Q: What surface does this 66-residue minibinder cover on its target, an M67 family peptidase from a Candidatus Bathyarchaeota archaeon?
Target: MMVKLKGRLFRLLLEEVRRRYPIEACGILFGYVNSDEVRIEVAVFLRNMLESEFMFQIDPEELLKVLIEYEGRGLSHIGFFHSHPRCSKPSTMDLRYMKLWPGSIWVIVSCRESRMEAYRVIDGYLEKATIVIEDDNIV
Starting binder: MKKKYDIKKFERIAERLIESYGLDDENREKIFRASKRKLKELLKGKDVNEARFAIIYFIREEIKKA

Co-folded model of the target and the binder:
């Protein structure tokens, strides 16, 4: 599985994640899906209902509104993202959440490492996806 | 008290989500009934917000089958 996004979106994610630090940022990813490749076009930040530096939780009513709006624009739901202060690996709590929405891409952004990694749960197993950050200058 | 309030919020979420796909009445009712049964199952092992998060996934998968 390959997860592609433009450098502009990567920098936007890092900036907003840092702005919300130490509270875990979270949100929803939309874009386009091809075979073993997804292209993230939009990241929609949502309020972390827990307002916690250790855990995140998305408001289901906000999730519903955003899904209807962005899919109505012709984008596909790719998955979710959230941030960690230190590393980009999923916690035990993150895995519980990922299993509730199998097959979705989960991007974890590390504030300290200025890095992101992508995961999904397939058939009960955690799979790491390859992130490719593309040049902004090519149309 | 909190559980009762959250259950009513679930029903409103489920109704809005199902209606947003423009399905006929028979499919809407079938999916709504299935989602109510699924929510009861989810609440046995999860807190209310996790169950509400998971039920949105379940409903969307049922709609794909319809």

A: It covers a largely hydrophobic patch with charged edges. One target helix supplies Pro60, Glu61, Leu63, Leu64, Leu67, Ile68 and Glu71, and another supplies Arg96, Tyr97 and Leu100, with Trp101 just beyond. The binder meets them mainly through helices 1 and 3. All structures and binding effects here are computational predictions, not measurements. Mutations are always in the binder, and the residues they contact are the target's.

Q: Ile13, in helix 1, rests on Glu61 and Leu64. Would the binder bind better or worse after Ile13→Leu?

A: Better, by prediction, so this becomes the baseline. Leu13 keeps both contacts and adds Lys65, while binder Phe10 settles against Pro60 and Leu64. Leucine branches farther from the backbone, which may improve the fit.

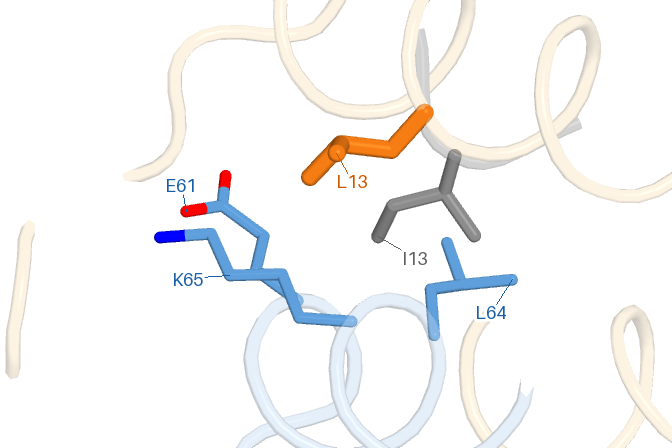
Ile13→Leu beside target Glu61, Leu64 and Lys65, with the old side chain gray, the new one orange and target residues blue. Throughout, dashed lines are the polar contacts of just the one model drawn; the description keeps to bonds found in a majority of the models.

Q: Lys9 pairs with Glu61, Phe10 and Leu13 share Leu64, and Phe53 in helix 3 nestles among Leu63, Phe80, Tyr97, Leu100, Trp101 and Trp106. What would you expect from Lys9→Ile/Phe10→Trp/Leu13→Lys/Phe53→Met?

A: Expect much weaker binding. Ile9 has no lasting contact, Trp10 loses Pro60, and Lys13 pairs with Glu61 but leaves Leu64. Met53 covers less of the pocket. Thinner hydrophobic packing may be responsible, but no single mutation can be blamed.

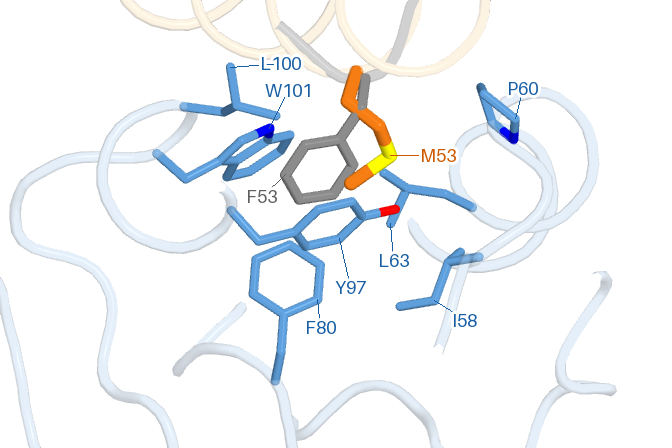
Phe53→Met among target Leu63, Phe80, Tyr97 and Trp101.

Q: Tyr5, in a loop, grazes the target, and Phe10 covers Pro60 and Leu64. In helix 3, Asn49 hydrogen-bonds to Gln57 and Ala54 touches Leu100. What's the likely effect of Tyr5→Leu/Phe10→Ile/Asn49→Asp/Ala54→His?

A: Likely a loss in binding. Leu5 and Ile10 make no stable contact, Asp49 loses the hydrogen bond, and binder Lys9 leaves Glu61. His54 gains a hydrogen bond to the Leu100 backbone, apparently too little to compensate.

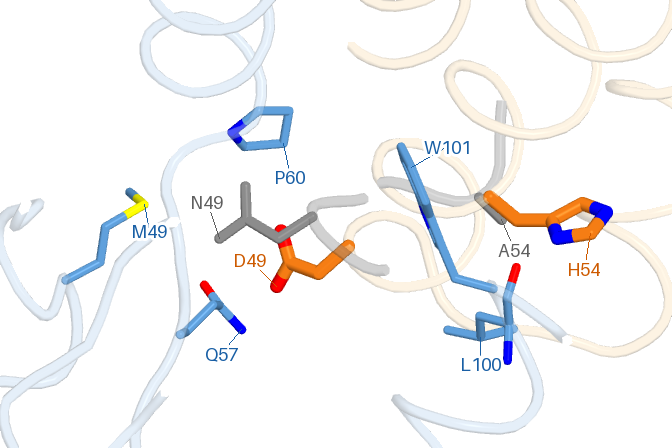
Asn49→Asp/Ala54→His near target Met49, Gln57 and Leu100.

Q: Asn49 also leans on target Met49. Is binding better or worse with Asn49→His alone?

A: Worse, the prediction suggests. His49 still bonds to Gln57 but loses Met49, and binder Leu13 slips off Lys65. The ring may shift this baseline's fit, though such small changes explain little.

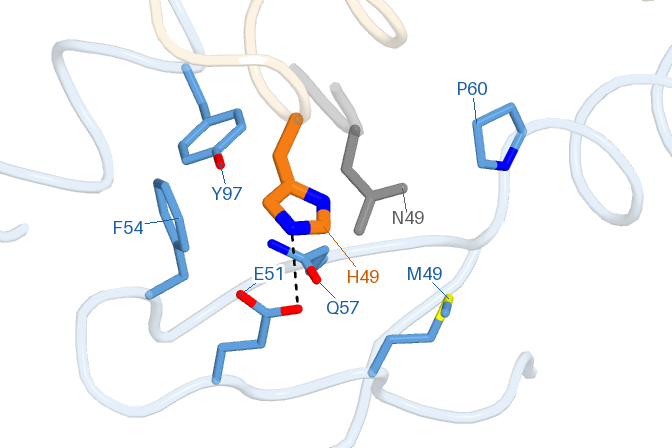
Asn49→His near target Met49 and Gln57.

Q: Lys3, in a loop, has no regular partner, and Leu13 lies on Leu64. Tyr21 in helix 1 hydrogen-bonds to Glu71, while Arg60 in helix 3 pairs with Glu71 and touches Leu67 and Trp101. What would you expect from Lys3→Leu/Leu13→Arg/Tyr21→Phe/Arg60→Lys?

A: Expect far weaker binding. Leu3 stays unengaged, and Lys60 keeps Glu71 and Trp101. Arg13 trades its packing for a salt bridge to Glu61, and Phe21 lacks the hydroxyl that bonded to Glu71. Either loss could matter.

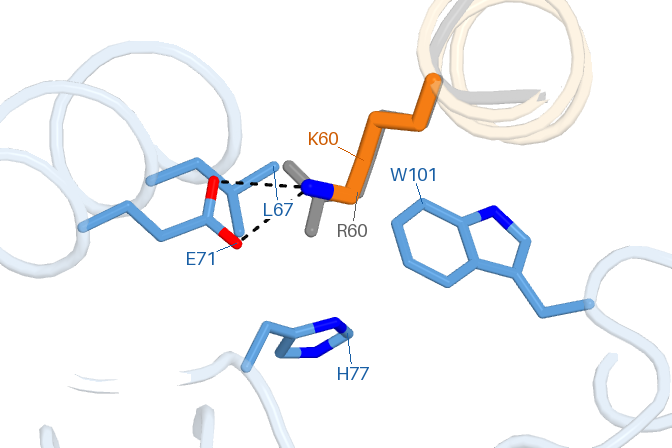
Arg60→Lys near target Leu67, Glu71 and Trp101.

Q: What's the likely effect of Arg60→Lys by itself, at that same spot between Leu67, Glu71 and Trp101?

A: Likely a gain in binding, and it joins the baseline. Lys60 keeps the salt bridge and Trp101 but gives up Leu67, so the contacts don't explain the gain. It does suggest that the previous candidate suffered from its other mutations.

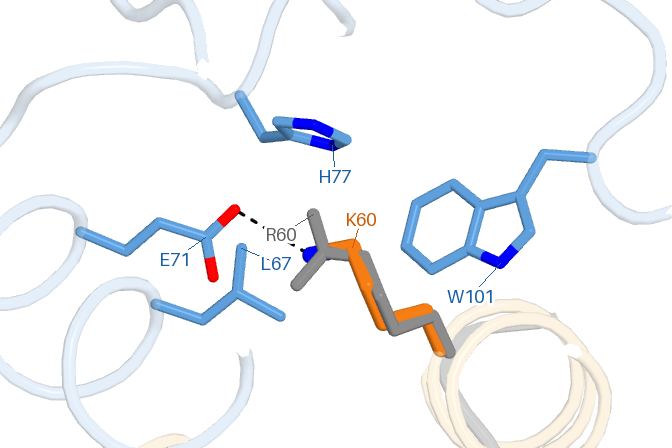
Arg60→Lys alone, beside target Glu71 and Trp101.

Q: Ile56, in helix 3, sits against Pro60, Leu63, Leu64 and Trp101. Better or worse after Ile56→Leu?

A: Much worse, in the prediction. Leu56 loses Pro60, and binder Lys9 loses its salt bridge to Glu61. The two side chains are isomers, so this central site probably depends on isoleucine's shape as well as its hydrophobicity.

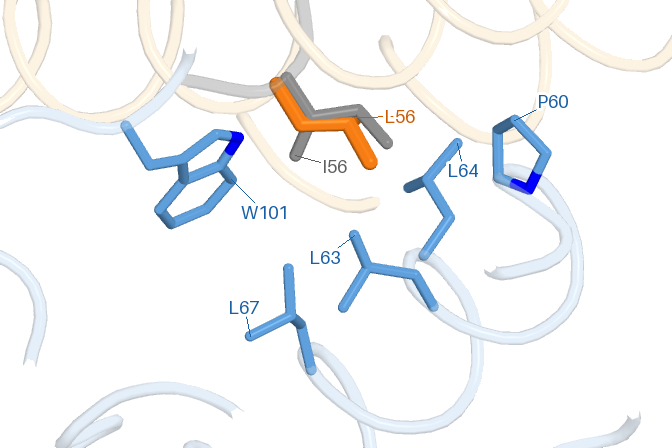
Ile56→Leu among target Pro60, Leu63, Leu64 and Trp101.

Q: In helix 1, Ala14 brushes Leu64, and Leu17 covers Leu64, Leu67 and Ile68. In helix 3, Glu50 pairs with Arg96 and, like Ala54, touches Leu100. What would you expect from Ala14→Met/Leu17→Tyr/Glu50→Asp/Ala54→Asn?

A: Expect stronger binding, probably, and all four enter the baseline. Tyr17 keeps leucine's packing and adds a hydrogen bond to Glu71, while Asn54 bonds to the Leu100 backbone. Met14 and Asp50 contact what their predecessors did. Tyrosine plausibly suits a hydrophobic patch ending in an acid, but this candidate cannot apportion credit.

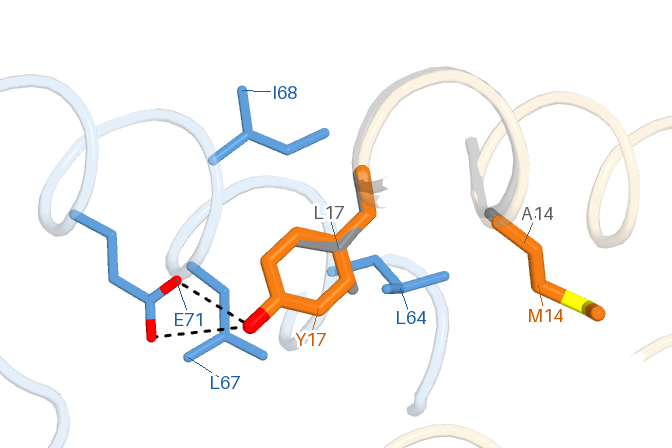
Leu17→Tyr/Ala14→Met beside target Leu64, Leu67, Ile68 and Glu71.

Q: Asn49 still hydrogen-bonds to Gln57. What's the likely effect of Asn49→His on this baseline?

A: Likely no real change, and the baseline stays. His49 now bonds to Tyr97 instead and touches Gln57, Pro60 and Tyr97. The new partners may offset the lost bond, so a mutation's effect can depend on its background.

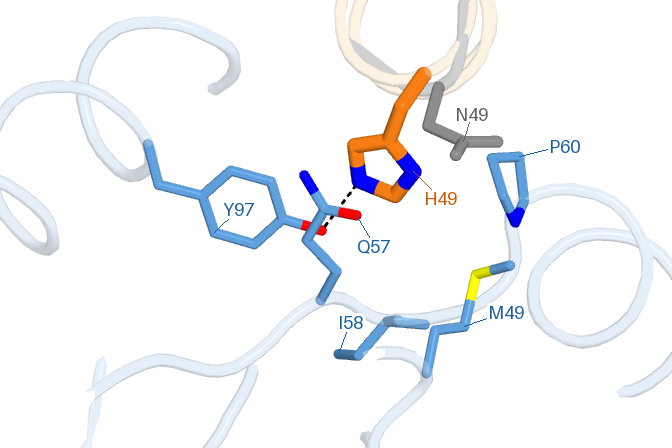
Asn49→His near target Gln57, Pro60 and Tyr97.

Q: Phe53 fills its hydrophobic pocket and makes a backbone hydrogen bond to Trp101. Would binding be better or worse after Phe53→Met alone?

A: Neither, it is predicted to be similar, and Phe53 stays. Met53 keeps the backbone bond, Leu63 and Phe80, and adds Pro60, though its other packing goes and binder Asn49 loses its bond to Gln57. A flexible nonpolar chain seems able to fill enough of the pocket.

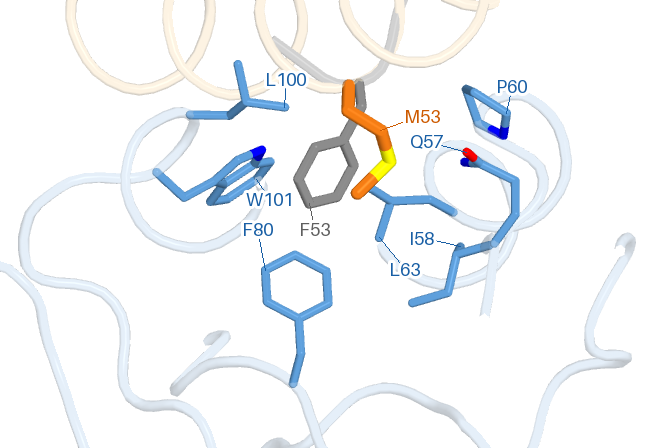
Phe53→Met beside target Pro60, Leu63, Phe80 and Trp101.

Q: Tyr17 lies across Leu64, Leu67 and Ile68 and bonds to Glu71. What would you expect from Tyr17→Arg?

A: Expect weaker binding. Arg17 keeps the hydrophobic contacts and forms a salt bridge with Glu71, but binder Lys60 loses both Glu71 and Trp101. The two positive side chains may compete for one acid, whereas neutral tyrosine can share it.

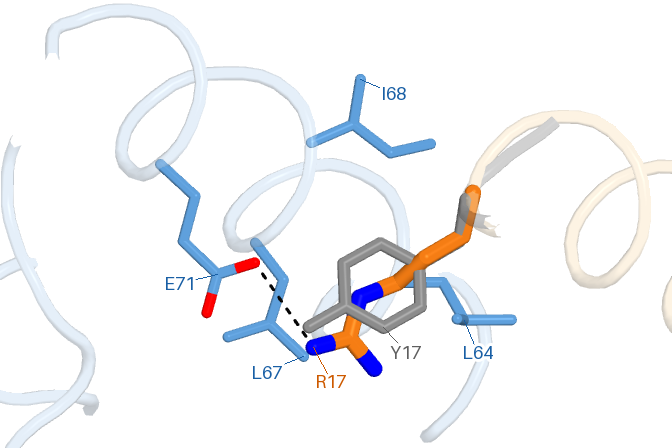
Tyr17→Arg beside target Leu67, Ile68 and Glu71.

Q: Phe10 covers Pro60, Glu61 and Leu64, Tyr21 bonds to Glu71, Phe53 occupies the pocket, and Tyr57 in helix 3 rests on Trp101 and Pro102. What's the likely effect of Phe10→Arg/Tyr21→Trp/Phe53→Asn/Tyr57→Arg?

A: Likely a large loss in binding. The complex cannot be modelled reliably, so the new contacts are unknown. Putting polar or charged groups in place of three rings on mostly nonpolar surface is a plausible cause.

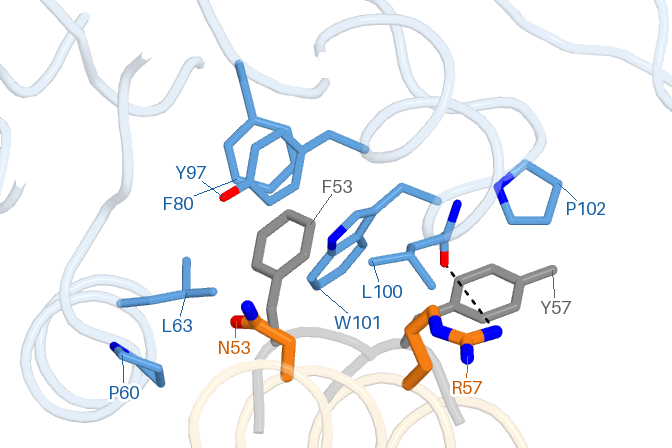
Phe53→Asn/Tyr57→Arg with target Phe80, Tyr97, Trp101 and Pro102.

Q: Phe53 reaches Phe80 and Trp106 in that pocket. Better or worse after Phe53→Tyr?

A: Worse, by prediction. Tyr53 touches the same residues, but the backbone bond to Trp101 disappears. The hydroxyl may be costly to bury and may nudge the helix out of place. Methionine, which is tolerated, brings no such polar group.

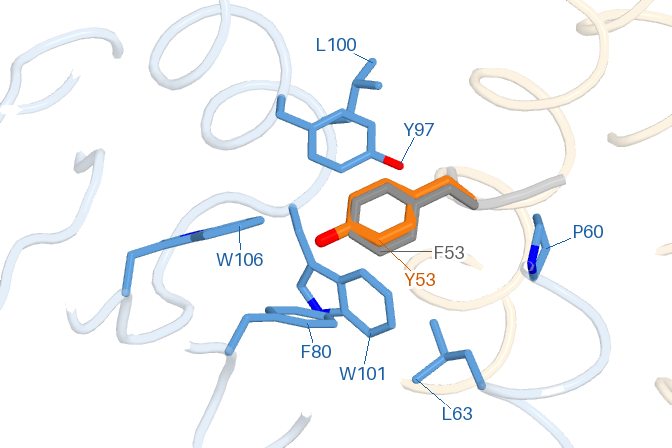
Phe53→Tyr among target Leu63, Phe80, Trp101 and Trp106.

Q: Phe10 and Tyr17 lie on Leu64, which Met14 only skims. Tyr17 also bonds to Glu71, and Tyr57 covers Trp101 and Pro102. What would you expect from Phe10→Tyr/Met14→Asp/Tyr17→Phe/Tyr57→Phe?

A: Expect weaker binding, likely. Tyr10 only grazes Glu61, Phe17 cannot bond to Glu71, and binder Lys9 loses its salt bridge. Asp14 and Phe57 keep the old contacts, so the cost may lie in helix 1's looser hold.

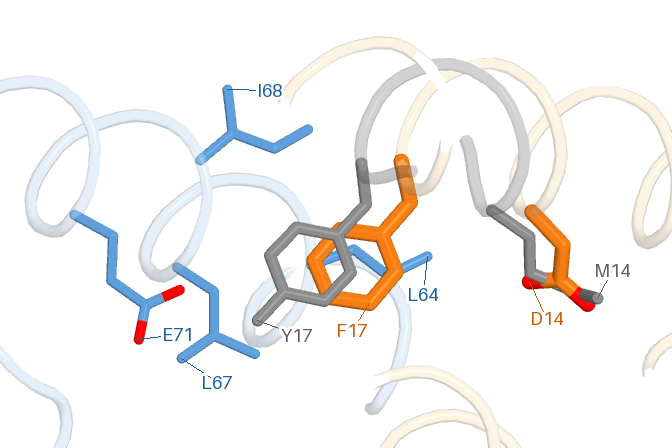
Tyr17→Phe/Met14→Asp near target Leu64, Ile68 and Glu71.

Q: Asn54 touches Leu100 and bonds to its backbone. What's the likely effect of reverting it, Asn54→Ala?

A: Likely no real change, so Asn54 stays. Ala54 keeps the packing without the hydrogen bond. That bond seems to be worth little, and the earlier four-mutation gain probably comes from the other three.

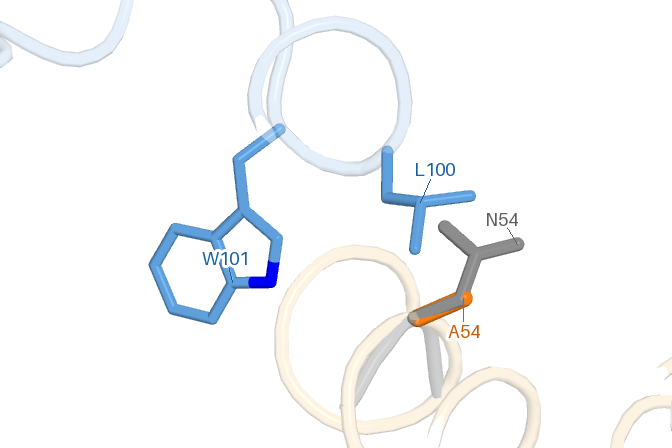
Asn54→Ala beside target Leu100 and Trp101.

Q: Tyr17 bonds to Glu71, Asp47 in a loop brushes Gln57, Phe53 fills the pocket, and Tyr57 covers Trp101 and Pro102. Better or worse after Tyr17→Phe/Asp47→Phe/Phe53→Leu/Tyr57→Phe?

A: Worse, the prediction indicates. Phe17 again loses Glu71, Phe47 merely skims Arg96, and Phe57 packs as before. Leu53 keeps the backbone bond but lies on Pro60 and Tyr97, missing Leu63 and Phe80, which methionine reaches. An underfilled pocket and the lost bond to Glu71 may both contribute.

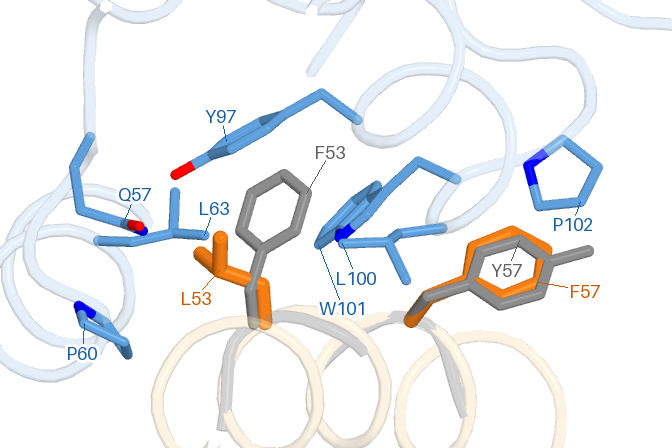
Phe53→Leu/Tyr57→Phe near target Pro60, Tyr97, Trp101 and Pro102.

Q: Phe10 and Leu13 cover Glu61 and Leu64, Arg52 in helix 3 touches Pro60 and pairs with Glu61, and Asn54 bonds to Leu100. What would you expect from Phe10→Leu/Leu13→Gln/Arg52→Tyr/Asn54→Val?

A: Expect weaker binding. Leu10 and Gln13 make only glancing contact, and Val54 keeps just the packing. Tyr52 stays on Pro60, but Glu61 loses its salt bridges from both that position and binder Lys9. A new one between binder Lys3 and target Asp59 apparently cannot make up for this.

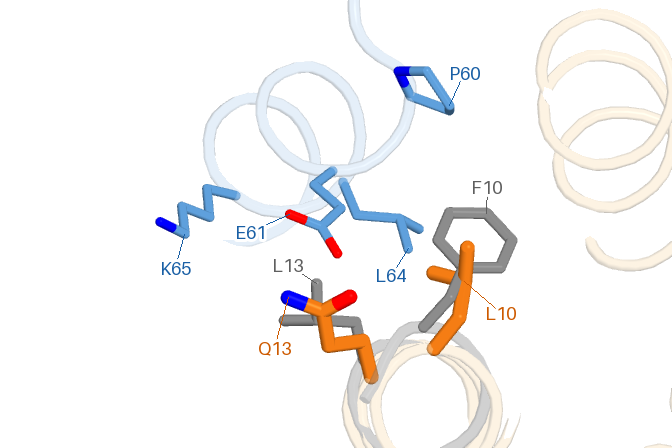
Leu13→Gln/Phe10→Leu near target Pro60, Glu61, Leu64 and Lys65.

Q: Arg16, in helix 1, just grazes Ile68. What's the likely effect of Arg16→Thr?

A: Likely no real change, and the baseline stands. Thr16 packs against Ile68, but this peripheral contact seems to add little.

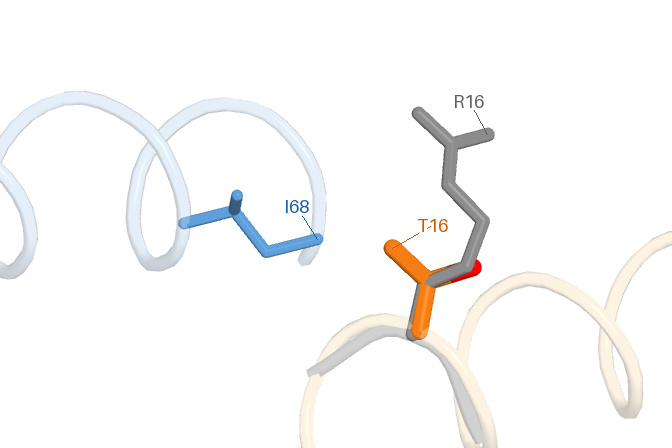
Arg16→Thr beside target Ile68.

Q: Which design comes out best overall?

A: The baseline carrying Ile13→Leu/Ala14→Met/Leu17→Tyr/Glu50→Asp/Ala54→Asn/Arg60→Lys. It is predicted to bind far better than the starting binder, with a confidently modelled interface.
Final binder: MKKKYDIKKFERLMERYIESYGLDDENREKIFRASKRKLKELLKGKDVNDARFNIIYFIKEEIKKA

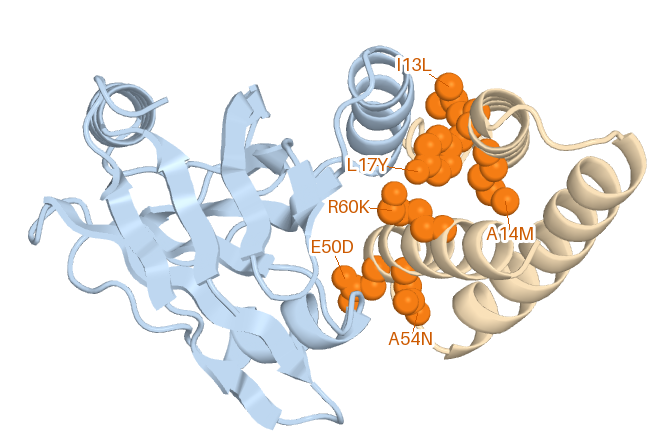
The final complex, with the target pale blue, the binder pale orange and the side chains that differ from the start as orange spheres.

Q: What does this target want from a binder?

A: The predictions favor a closely fitted hydrophobic center. That means isoleucine at binder position 56, and phenylalanine or methionine at 53 to reach target Leu63 and Phe80. Binder Phe10, Leu13 and Tyr17 cover target Leu64, and an aromatic ring at binder position 57 lies on target Trp101 and Pro102.

At the rim, they favor complementary polar groups. Binder Lys9 and Arg52 meet target Glu61, binder Tyr17, Tyr21 and Lys60 share target Glu71, and an acid at binder position 50 meets target Arg96. Binder positions 16 and 54 appear more forgiving.

They argue against leucine at binder position 56, tyrosine at 53 and arginine at 17. Polar residues at 13, replacing Phe10, and removing the hydroxyl at 17 or 21 also look unfavorable, although that evidence comes only from combined mutations.